# Ranking minibinder substitutions against selenocysteine synthase

The target was selenocysteine synthase from Enterococcus hirae, possibly a single domain of it.

Target sequence: MLSDKIENCLNRAQILAEKLKKIEQLEVSIEKDYSTVGGGTYPESLLPTYAVTVKSKQCHAEELQRRLRKGIVPVISRVKNERNYLDMRTIFEEELHQVFVSLEKIFCEEIT

Starting binder: HEERTPNGYRKYFEKNGKHYLIMVRKNEYYGNVFPNVEHLETGKIVAYFEYKKLSQFDEAIEKIKELAKKLQ

Backbone model:
């Protein structure tokens, strides 16, 4: 699956971030973060990662999280500090285009 | 607080009370060099770019250091 080193997470993060910056409604950043594998698992449950983070002036982070989950192709995010965090340890290179499409669709409402 | 090896470079610096890490590594898996600057208090990557050849390692170090000087 992946020879996933932390630097590969960062590489996918920059690719996705550059795509998402094309959506003018979004403020996009990259942040170091930690992936969790659930409470009560063995000590290795905190894995370093990079996240692409987004914030919209038109949509609160909780609402954006809900819309991303409810899409035809669901996109999972964490909400922290009023931003949605897209964990690159779990989002692989072949999925990056679809993540972009899902976000673009949310902010490109139907032409009226 | 500056370290350079054939495959990696890192430098810590402070500006306006904020602490930063410049990181440049050759990524042999992708065949690229990805210089970046991290704001250590938040983990935010505040500057980055990509060169698509490992041979651009030294050039990448110079450019990211230049960009880091322009941080507000």
């Amino acid at each position: 699956m992946l020879s996933d080193k932390i630097e590969n997470c960062l590489n996918r993060a920059q690719i996705l971030a550059e795509k998402l910056k094309k959506i003018e409604q979004l403020e996009v950043s990259i942040e170091k973060d930690y992936s969790t594998v659930g409470g009560g698992t063995y000590p290795e449950s905190l894995l370093p990662t990079y996240a692409v983070t987004v914030k919209s002036k038109q949509c609160h982070a909780e609402e954006l999280q809900r819309r991303l989950r409810k899409g035809i192709v669901p996109v999972i995010s964490r909400v922290k500090n009023e931003r949605n965090y897209l964990d690159m340890r779990t989002i692989f290179e072949e999925e990056l285009h679809q993540v972009f499409v899902s976000l673009e669709k949310i902010f490109c409402e139907e032409i009226t | 607080h500056e370290e350079r090896t054939p495959n990696g470079y890192r430098k810590y610096f402070e500006k306006n009370g904020k602490h930063y890490l410049i990181m440049v590594r050759k990524n042999e898996y992708y065949g690229n060099v990805f210089p970046n600057v991290e704001h250590l208090e938040t983990g935010k990557i505040v500057a980055y770019f990509e060169y698509k050849k490992l041979s651009q390692f030294d050039e990448a170090i110079e450019k990211i250091k230049e960009l880091a000087k322009k941080l507000q």

Nothing here was measured experimentally; all structures and binding outcomes were computed predictions.

## 1. E38D, G43K, K44N

In the starting binder, the first template, Glu38 on strand 4 grazed target Lys32. The binder's loop residue Gly43 shared a backbone hydrogen bond with that lysine, and its neighbor Lys44 brushed target Ser29, Ile30 and Glu31.

The mutant ranked lower and was dropped. It had no reliable bound pose, so contacts could not show which substitution was responsible.

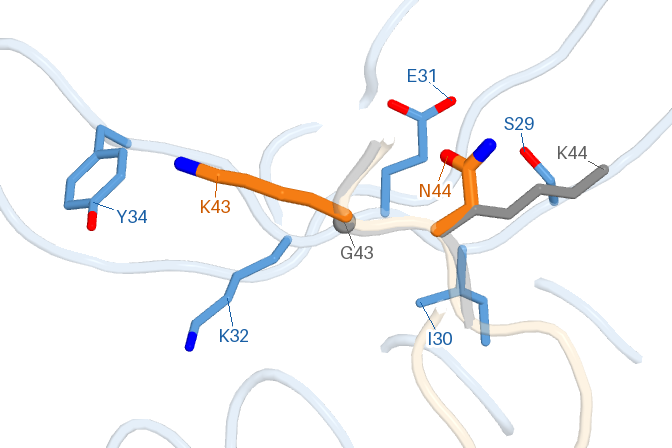
G43K and K44N overlaid on the template's pose, with old side chains gray, new ones orange, and target Ser29, Ile30, Glu31, Lys32 and Tyr34 blue. These views use one predicted model apiece and draw its polar contacts as dashes; some don't hold up in repeat predictions, and the text doesn't count them.

## 2. N27K, F34R, T42Y

Binder Asn27 on strand 3 hydrogen-bonded to target Asn8, binder Phe34 on strand 4 rested against target Leu10 and Gln14, and the binder's loop residue Thr42 skimmed target Glu31.

This combination scored below the template. Its placement was uncertain. Putting a charge beside a leucine may have hurt, although that substitution was not tested alone.

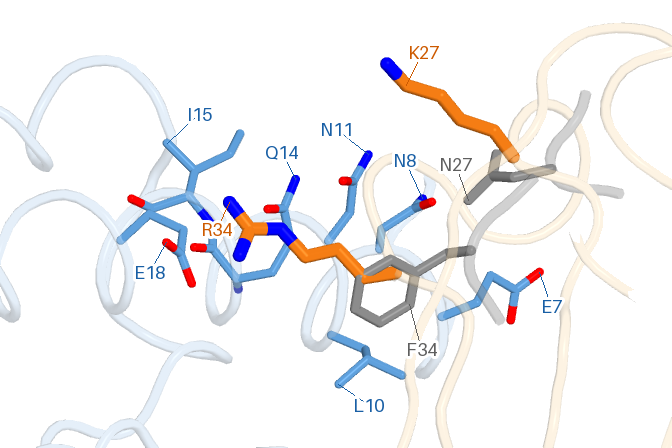
F34R and N27K on the template's pose, near target Asn8, Leu10, Asn11 and Gln14.

## 3. Y29M, G43K, K44E

In the binder's loops, Tyr29 grazed target Asn8, Gly43 bonded to the backbone of target Lys32, and Lys44 brushed target Ser29 through Glu31.

The prediction came out about level, and the template stayed. Binder Met29 still only grazed target Asn8, while binder Lys43 kept the backbone bond and leaned on target Lys32. The binder's Glu44 met target Ser29, and its Tyr30 gained packing and a hydrogen bond with target Glu93. The extra contacts brought no net benefit, but lysine evidently could fit at position 43.

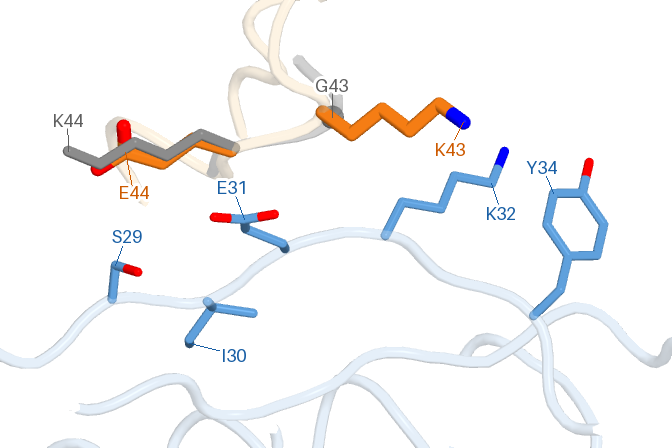
G43K and K44E beside target Ser29, Ile30, Glu31 and Lys32.

## 4. Y30H, F34E

The binder's loop residue Tyr30 lay against target Asn8 and Asn11, and its Phe34 against target Leu10 and Gln14.

The mutant was predicted to bind worse. No dependable complex emerged, possibly because a smaller ring and a carboxylate could not replace the packing of two large aromatics.

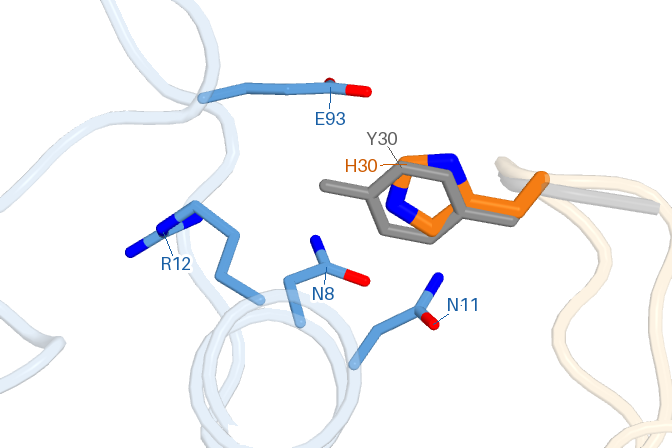
Y30H on the template's pose, with target Asn8, Asn11, Arg12 and Glu93.

## 5. Y30A, K44L

Both substitutions fell in binder loops, where Tyr30 covered target Asn8 and Asn11, and Lys44 lightly contacted target Ser29 through Glu31.

The pair came out behind the template. Its binding mode was unresolved. Loss of the tyrosine ring was a plausible cause, though the leucine could have contributed.

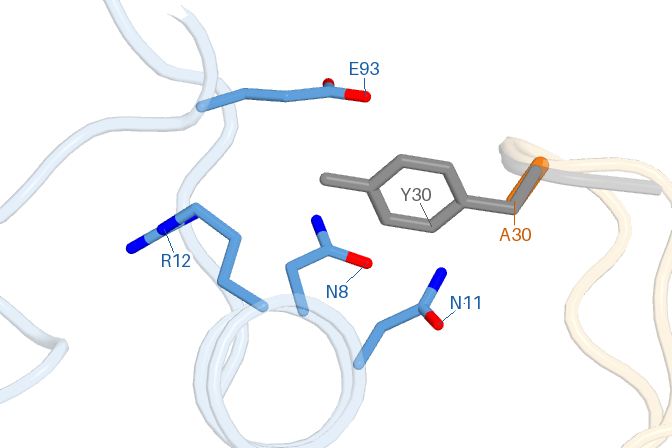
Y30A on the template's pose, facing target Asn8, Asn11, Arg12 and Glu93.

## 6. Y48W

Binder Tyr48 on strand 5 packed against target Gln14, Glu18 and Ile30, and hydrogen-bonded to target Glu18 and Lys21.

Tryptophan was inferior by the score, so the starting design remained the template. The mutant could not be placed with confidence. In this background, the larger ring may not have settled well enough to repay the loss of the hydroxyl.

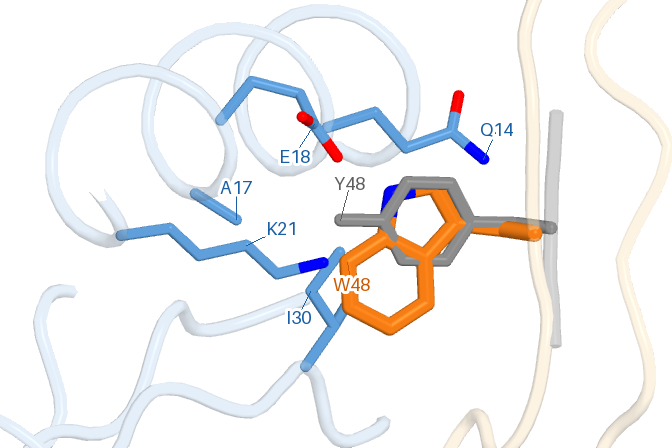
Y48W among target Gln14, Ala17, Glu18, Lys21 and Ile30.

## 7. P35A, Y48W

Binder Pro35 on strand 4 had no consistent target contact, while binder Tyr48 engaged target Gln14, Glu18, Lys21 and Ile30.

This mutant ranked far higher and became the template. Binder Trp48 packed against target Gln14, Ala17, Lys21 and Ile30 and hydrogen-bonded to target Glu18, whereas binder Ala35 only grazed target Gln14. Elsewhere, binder Arg25 gained packing on target Glu7 and Leu10 and a hydrogen bond to target Asn11. The binder's Asn27 lost its bond to target Asn8, and its Tyr30 left target Asn8 and Asn11.

Only P35A separated this mutant from the previous one, so it made the difference when tryptophan was present. Proline lacks a backbone NH and fits poorly in strands; removing it probably let the sheet adjust and seat the indole.

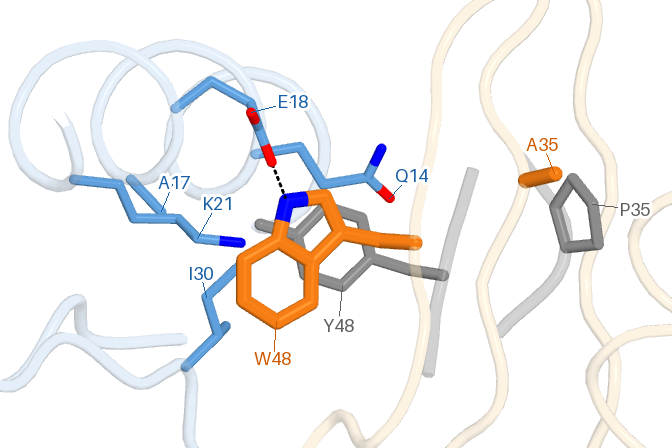
Y48W and P35A with target Gln14, Ala17, Glu18, Lys21 and Ile30.

## 8. Y29Q, E38K, F49L

Binder Tyr29 now had no steady partner. The binder's Glu38 packed against and hydrogen-bonded to target Tyr50, and its Phe49 on strand 5 bonded through the backbone to target Gln14.

The result scored far below the template, without a trustworthy pose. Charge reversal at position 38 could have broken the tyrosine bond and repelled target Lys32, while F49L might have disturbed the strand.

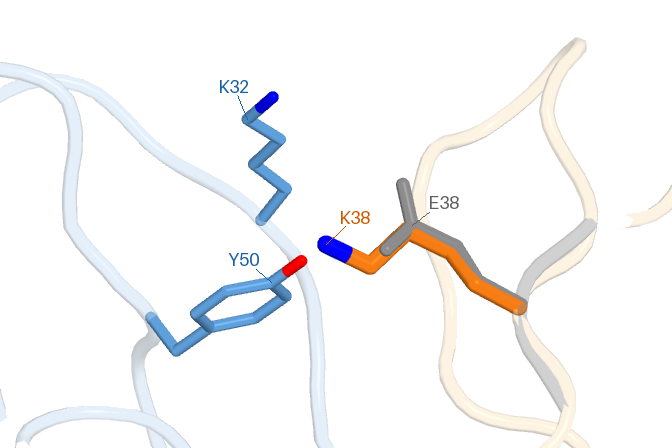
E38K on the template's pose, beside target Lys32 and Tyr50.

## 9. M23R, R25N, K52A

On strand 3, binder Met23 skimmed target Leu10 and Tyr50, and binder Arg25 lay against target Glu7 and Leu10 while bonding to target Asn11. The binder's loop residue Lys52 had no lasting contact.

Predicted to bind better, this mutant took over as template. Binder Arg23 packed against target Leu10 and hydrogen-bonded to target Tyr50, a double role suited to its long stem and polar tip. Binder Asn25 just reached target Glu7, binder Ala52 stayed uninvolved, and binder Tyr30 gained contact with target Ile15. The new arginine plausibly helped, but its share was not isolated.

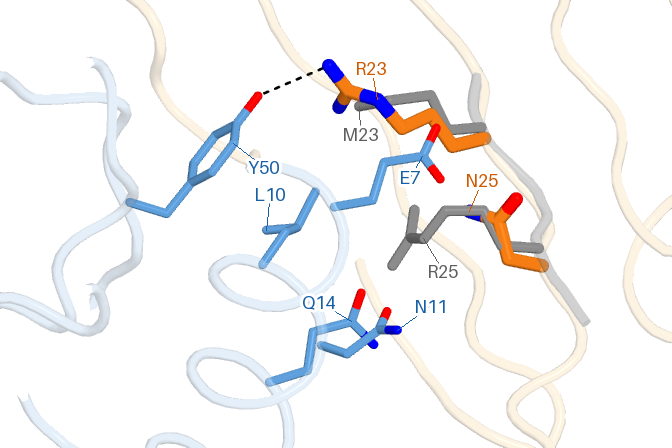
R25N and M23R with target Glu7, Leu10, Asn11 and Tyr50.

## 10. Y30H, F34G

Binder Tyr30 rested on target Ile15 and Glu93, and binder Phe34 covered target Asn11, Gln14 and Ile15.

The mutant fell far behind in the prediction. Binder His30 retained only target Ile15, and binder Gly34 scarcely reached target Gln14. Lost aromatic cover over the helix likely mattered, and glycine may also have loosened strand 4.

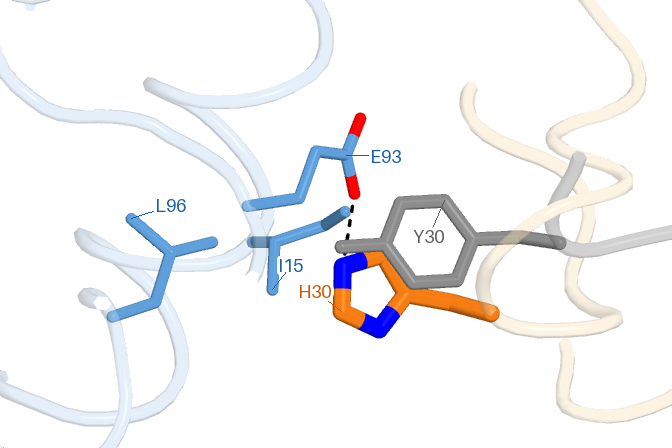
Y30H near target Ile15, Glu93 and Leu96.

## 11. A35G, E38I, E50D

The backbone of binder Ala35 now hydrogen-bonded to target Gln14, binder Glu38 held target Tyr50, and binder Glu50 on strand 5 grazed target Ile15.

These substitutions ranked far lower, and the bound arrangement was uncertain. Isoleucine could not reproduce glutamate's side-chain hydrogen bond, and glycine may have made the strand too flexible, but their effects were not separable.

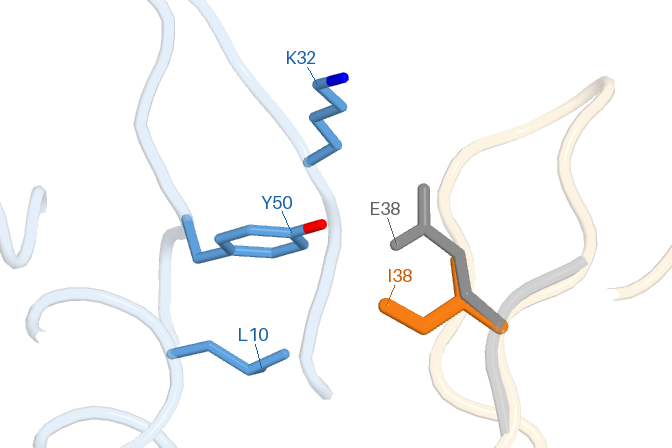
E38I on the template's pose, with target Leu10, Lys32 and Tyr50.

## 12. Y29K, N36Y, I45Q

Binder Tyr29 leaned on target Glu93. On strand 4, binder Asn36 contacted target Leu10 and hydrogen-bonded to target Gln14. The binder's loop residue Ile45 nestled among target Leu10, Ile30 and Tyr50, pairing backbones with that isoleucine.

Predicted binding was far worse. No convincing pose remained. A polar glutamine probably suited the hydrophobic patch poorly, and tyrosine may have crowded position 36.

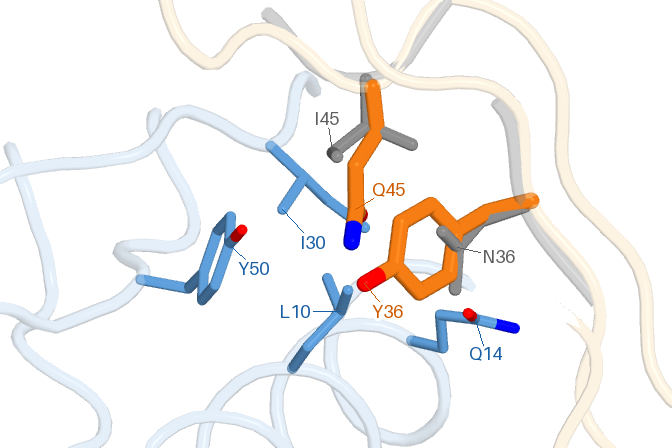
I45Q and N36Y on the template's pose, against target Leu10, Gln14, Ile30 and Tyr50.

## 13. N27S, W48Q

Binder Asn27 only brushed target Asn11, whereas binder Trp48 spanned target Gln14, Ala17, Lys21 and Ile30 and bonded to target Glu18.

By the score, the mutant was far inferior. It lacked a reliable placement. Losing the broad indole surface seemed the likelier cause, given how little the asparagine had touched.

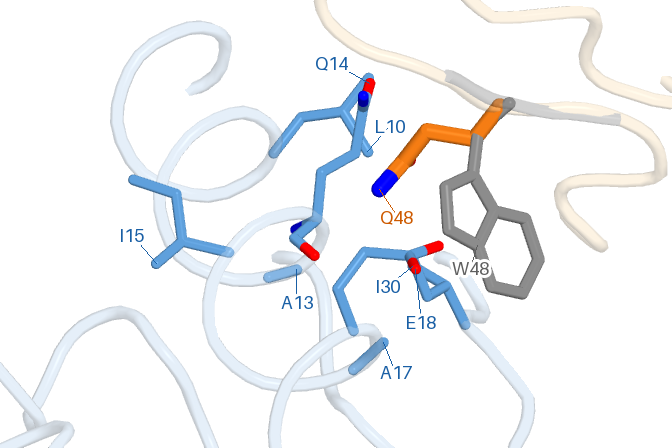
W48Q on the template's pose, near target Gln14, Ala17, Glu18 and Ile30.

## 14. N25R

This substitution restored arginine on binder strand 3, where Asn25 made glancing contact with target Glu7.

It scored below the template, so asparagine stayed. Binder Arg25 did form a salt bridge with target Glu7, leaving the decline unexplained by contacts. The cost of immobilizing and desolvating arginine, or repulsion from binder Arg23, might have outweighed the attraction.

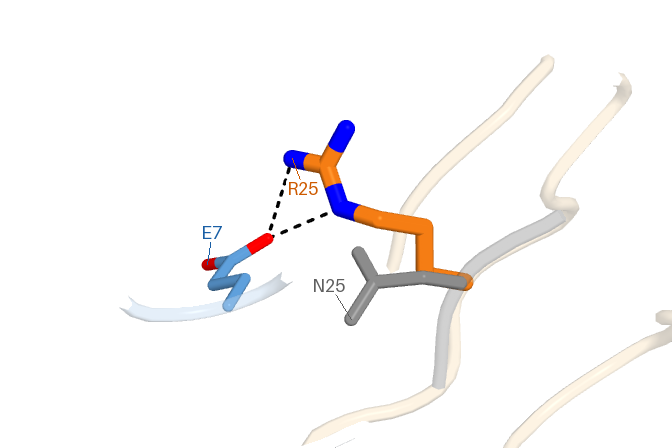
N25R opposite target Glu7.

## 15. Y29N, G43A

The binder's Tyr29 lay against target Glu93, and its Gly43 paired backbones with target Lys32.

This mutant ranked far below the template. Binder Asn29 had no steady target contact, while binder Ala43 kept the backbone bond and added packing on target Lys32. Lost tyrosine packing was the more plausible cause, though unproven: mutant 3 had tolerated changes at both positions, but before that ring engaged target Glu93.

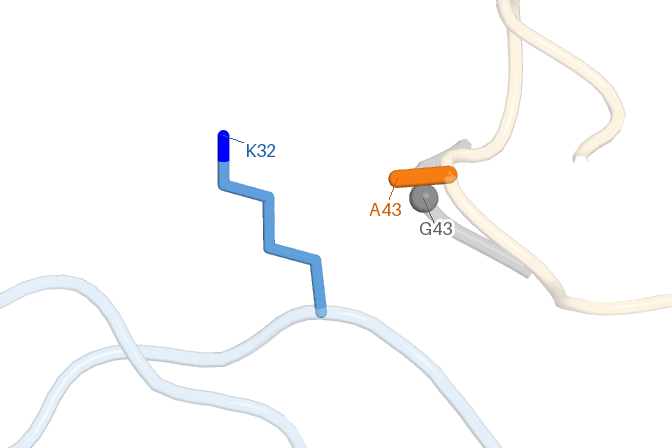
G43A beside target Lys32.

## 16. N36L, I45V

Binder Asn36 touched target Leu10 and bonded to target Gln14, and binder Ile45 filled the patch formed by target Leu10, Ile30 and Tyr50.

The prediction put this pair far behind, with no well-defined complex. Leucine lacked the hydrogen-bonding amide and valine offered one carbon less for packing; either loss could have mattered.

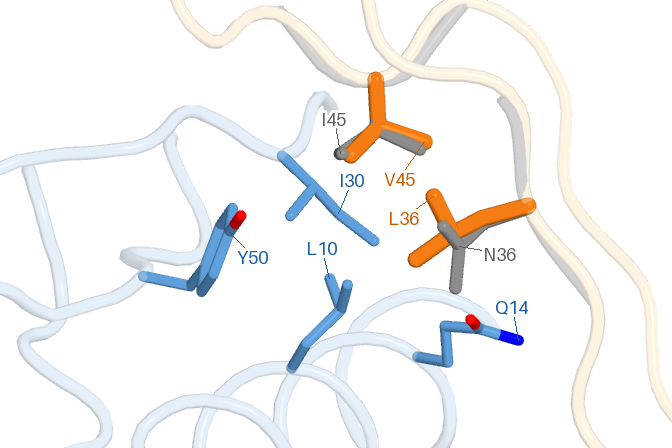
I45V and N36L on the template's pose, with target Leu10, Gln14, Ile30 and Tyr50.

## 17. N27Q, W48N, F49L

Binder Asn27 skimmed target Asn11, binder Trp48 bridged the target helix and target Ile30, and the backbone of binder Phe49 bonded to target Gln14.

The mutant was predicted to bind far worse, and its pose was unresolved. As in mutant 13, a small amide probably could not replace the indole, although other substitutions again accompanied it.

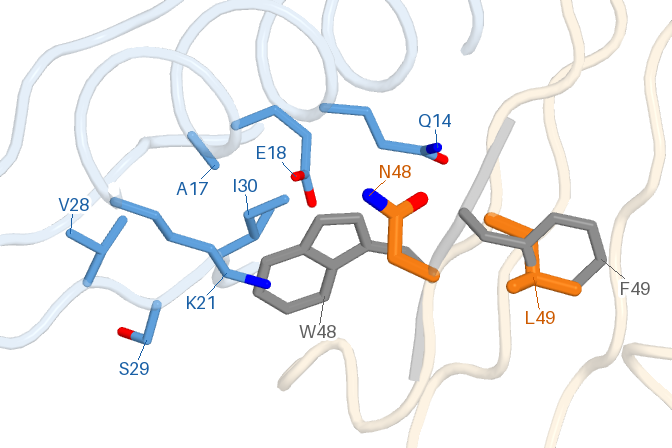
W48N and F49L on the template's pose, near target Gln14, Ala17, Glu18, Lys21 and Ile30.

## 18. E50I

Binder Glu50 on strand 5 made only marginal contact with target Ile15.

Isoleucine came out ahead in the prediction and was carried into the template. Binder Ile50 packed against target Gln14, Ile15 and Glu18. Its branched, strand-favoring side chain likely covered the helix better, and removing a negative charge near target Glu18 may also have helped.

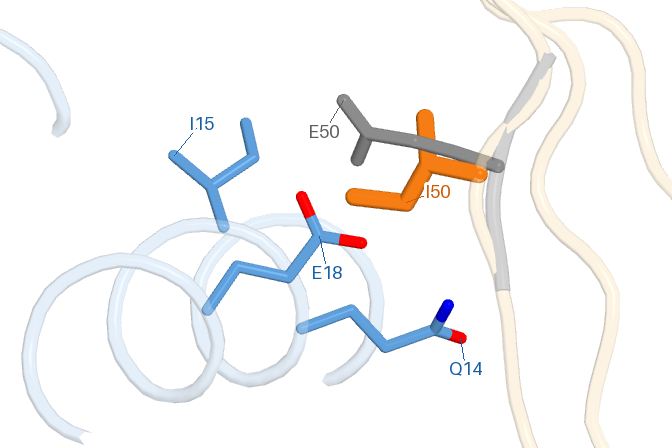
E50I against target Gln14, Ile15 and Glu18.

## 19. R23W, G43W, W48T

Binder Arg23 engaged target Leu10 and Tyr50, binder Gly43 bonded to target Lys32, and binder Trp48 covered target Gln14, Ala17, Lys21 and Ile30.

The combination scored far below the template and was dropped. No credible pose emerged. Threonine probably left the indole's site underfilled, and either new tryptophan could have clashed.

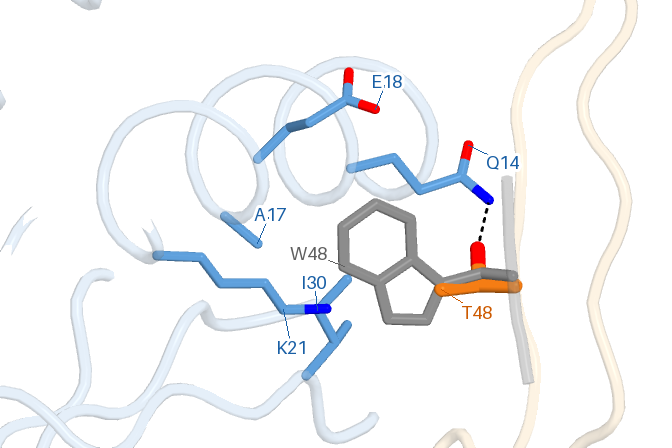
W48T among target Gln14, Ala17, Glu18, Lys21 and Ile30.

## What the predictions favored

Mutant 18 was the best design overall and ranked far above the start, carrying M23R, R25N, P35A, Y48W, E50I and K52A.

Final sequence: HEERTPNGYRKYFEKNGKHYLIRVNKNEYYGNVFANVEHLETGKIVAWFIYAKLSQFDEAIEKIKELAKKLQ

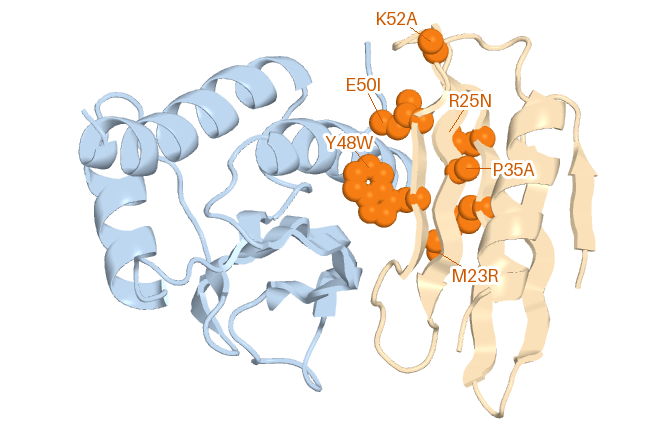
The final complex, with the target pale blue, the binder pale orange, and side chains that differ from the start as orange spheres.

The predictions favored broad nonpolar cover along the target helix from Asn11 to Lys21, supplied by binder Phe34, Trp48 and Ile50. Tryptophan came out ahead only with alanine replacing proline at binder position 35. Within that cover, target Gln14 made hydrogen bonds with binder Asn36 and the backbones of binder Ala35 and Phe49.

Beside the helix, target Leu10, Ile30 and Tyr50 suited a hydrophobic isoleucine at binder position 45, with binder Arg23 and Glu38 as polar partners for the tyrosine. Binder positions 43 and 45 added backbone bonds to target Lys32 and Ile30. At the other edge, the preferred design kept tyrosines at binder positions 29 and 30 against target Leu2 and Glu93, and asparagine rather than arginine at binder position 25.

The predictions argued against shrinking the interface aromatics, charging binder position 34, putting glycine into strand 4, or giving up the hydrogen bonds at binder positions 36 and 38. Those cautions came from combined substitutions, so they were less certain for any one position than the preferences for binder Asn25, Ile50, and Ala35 alongside Trp48.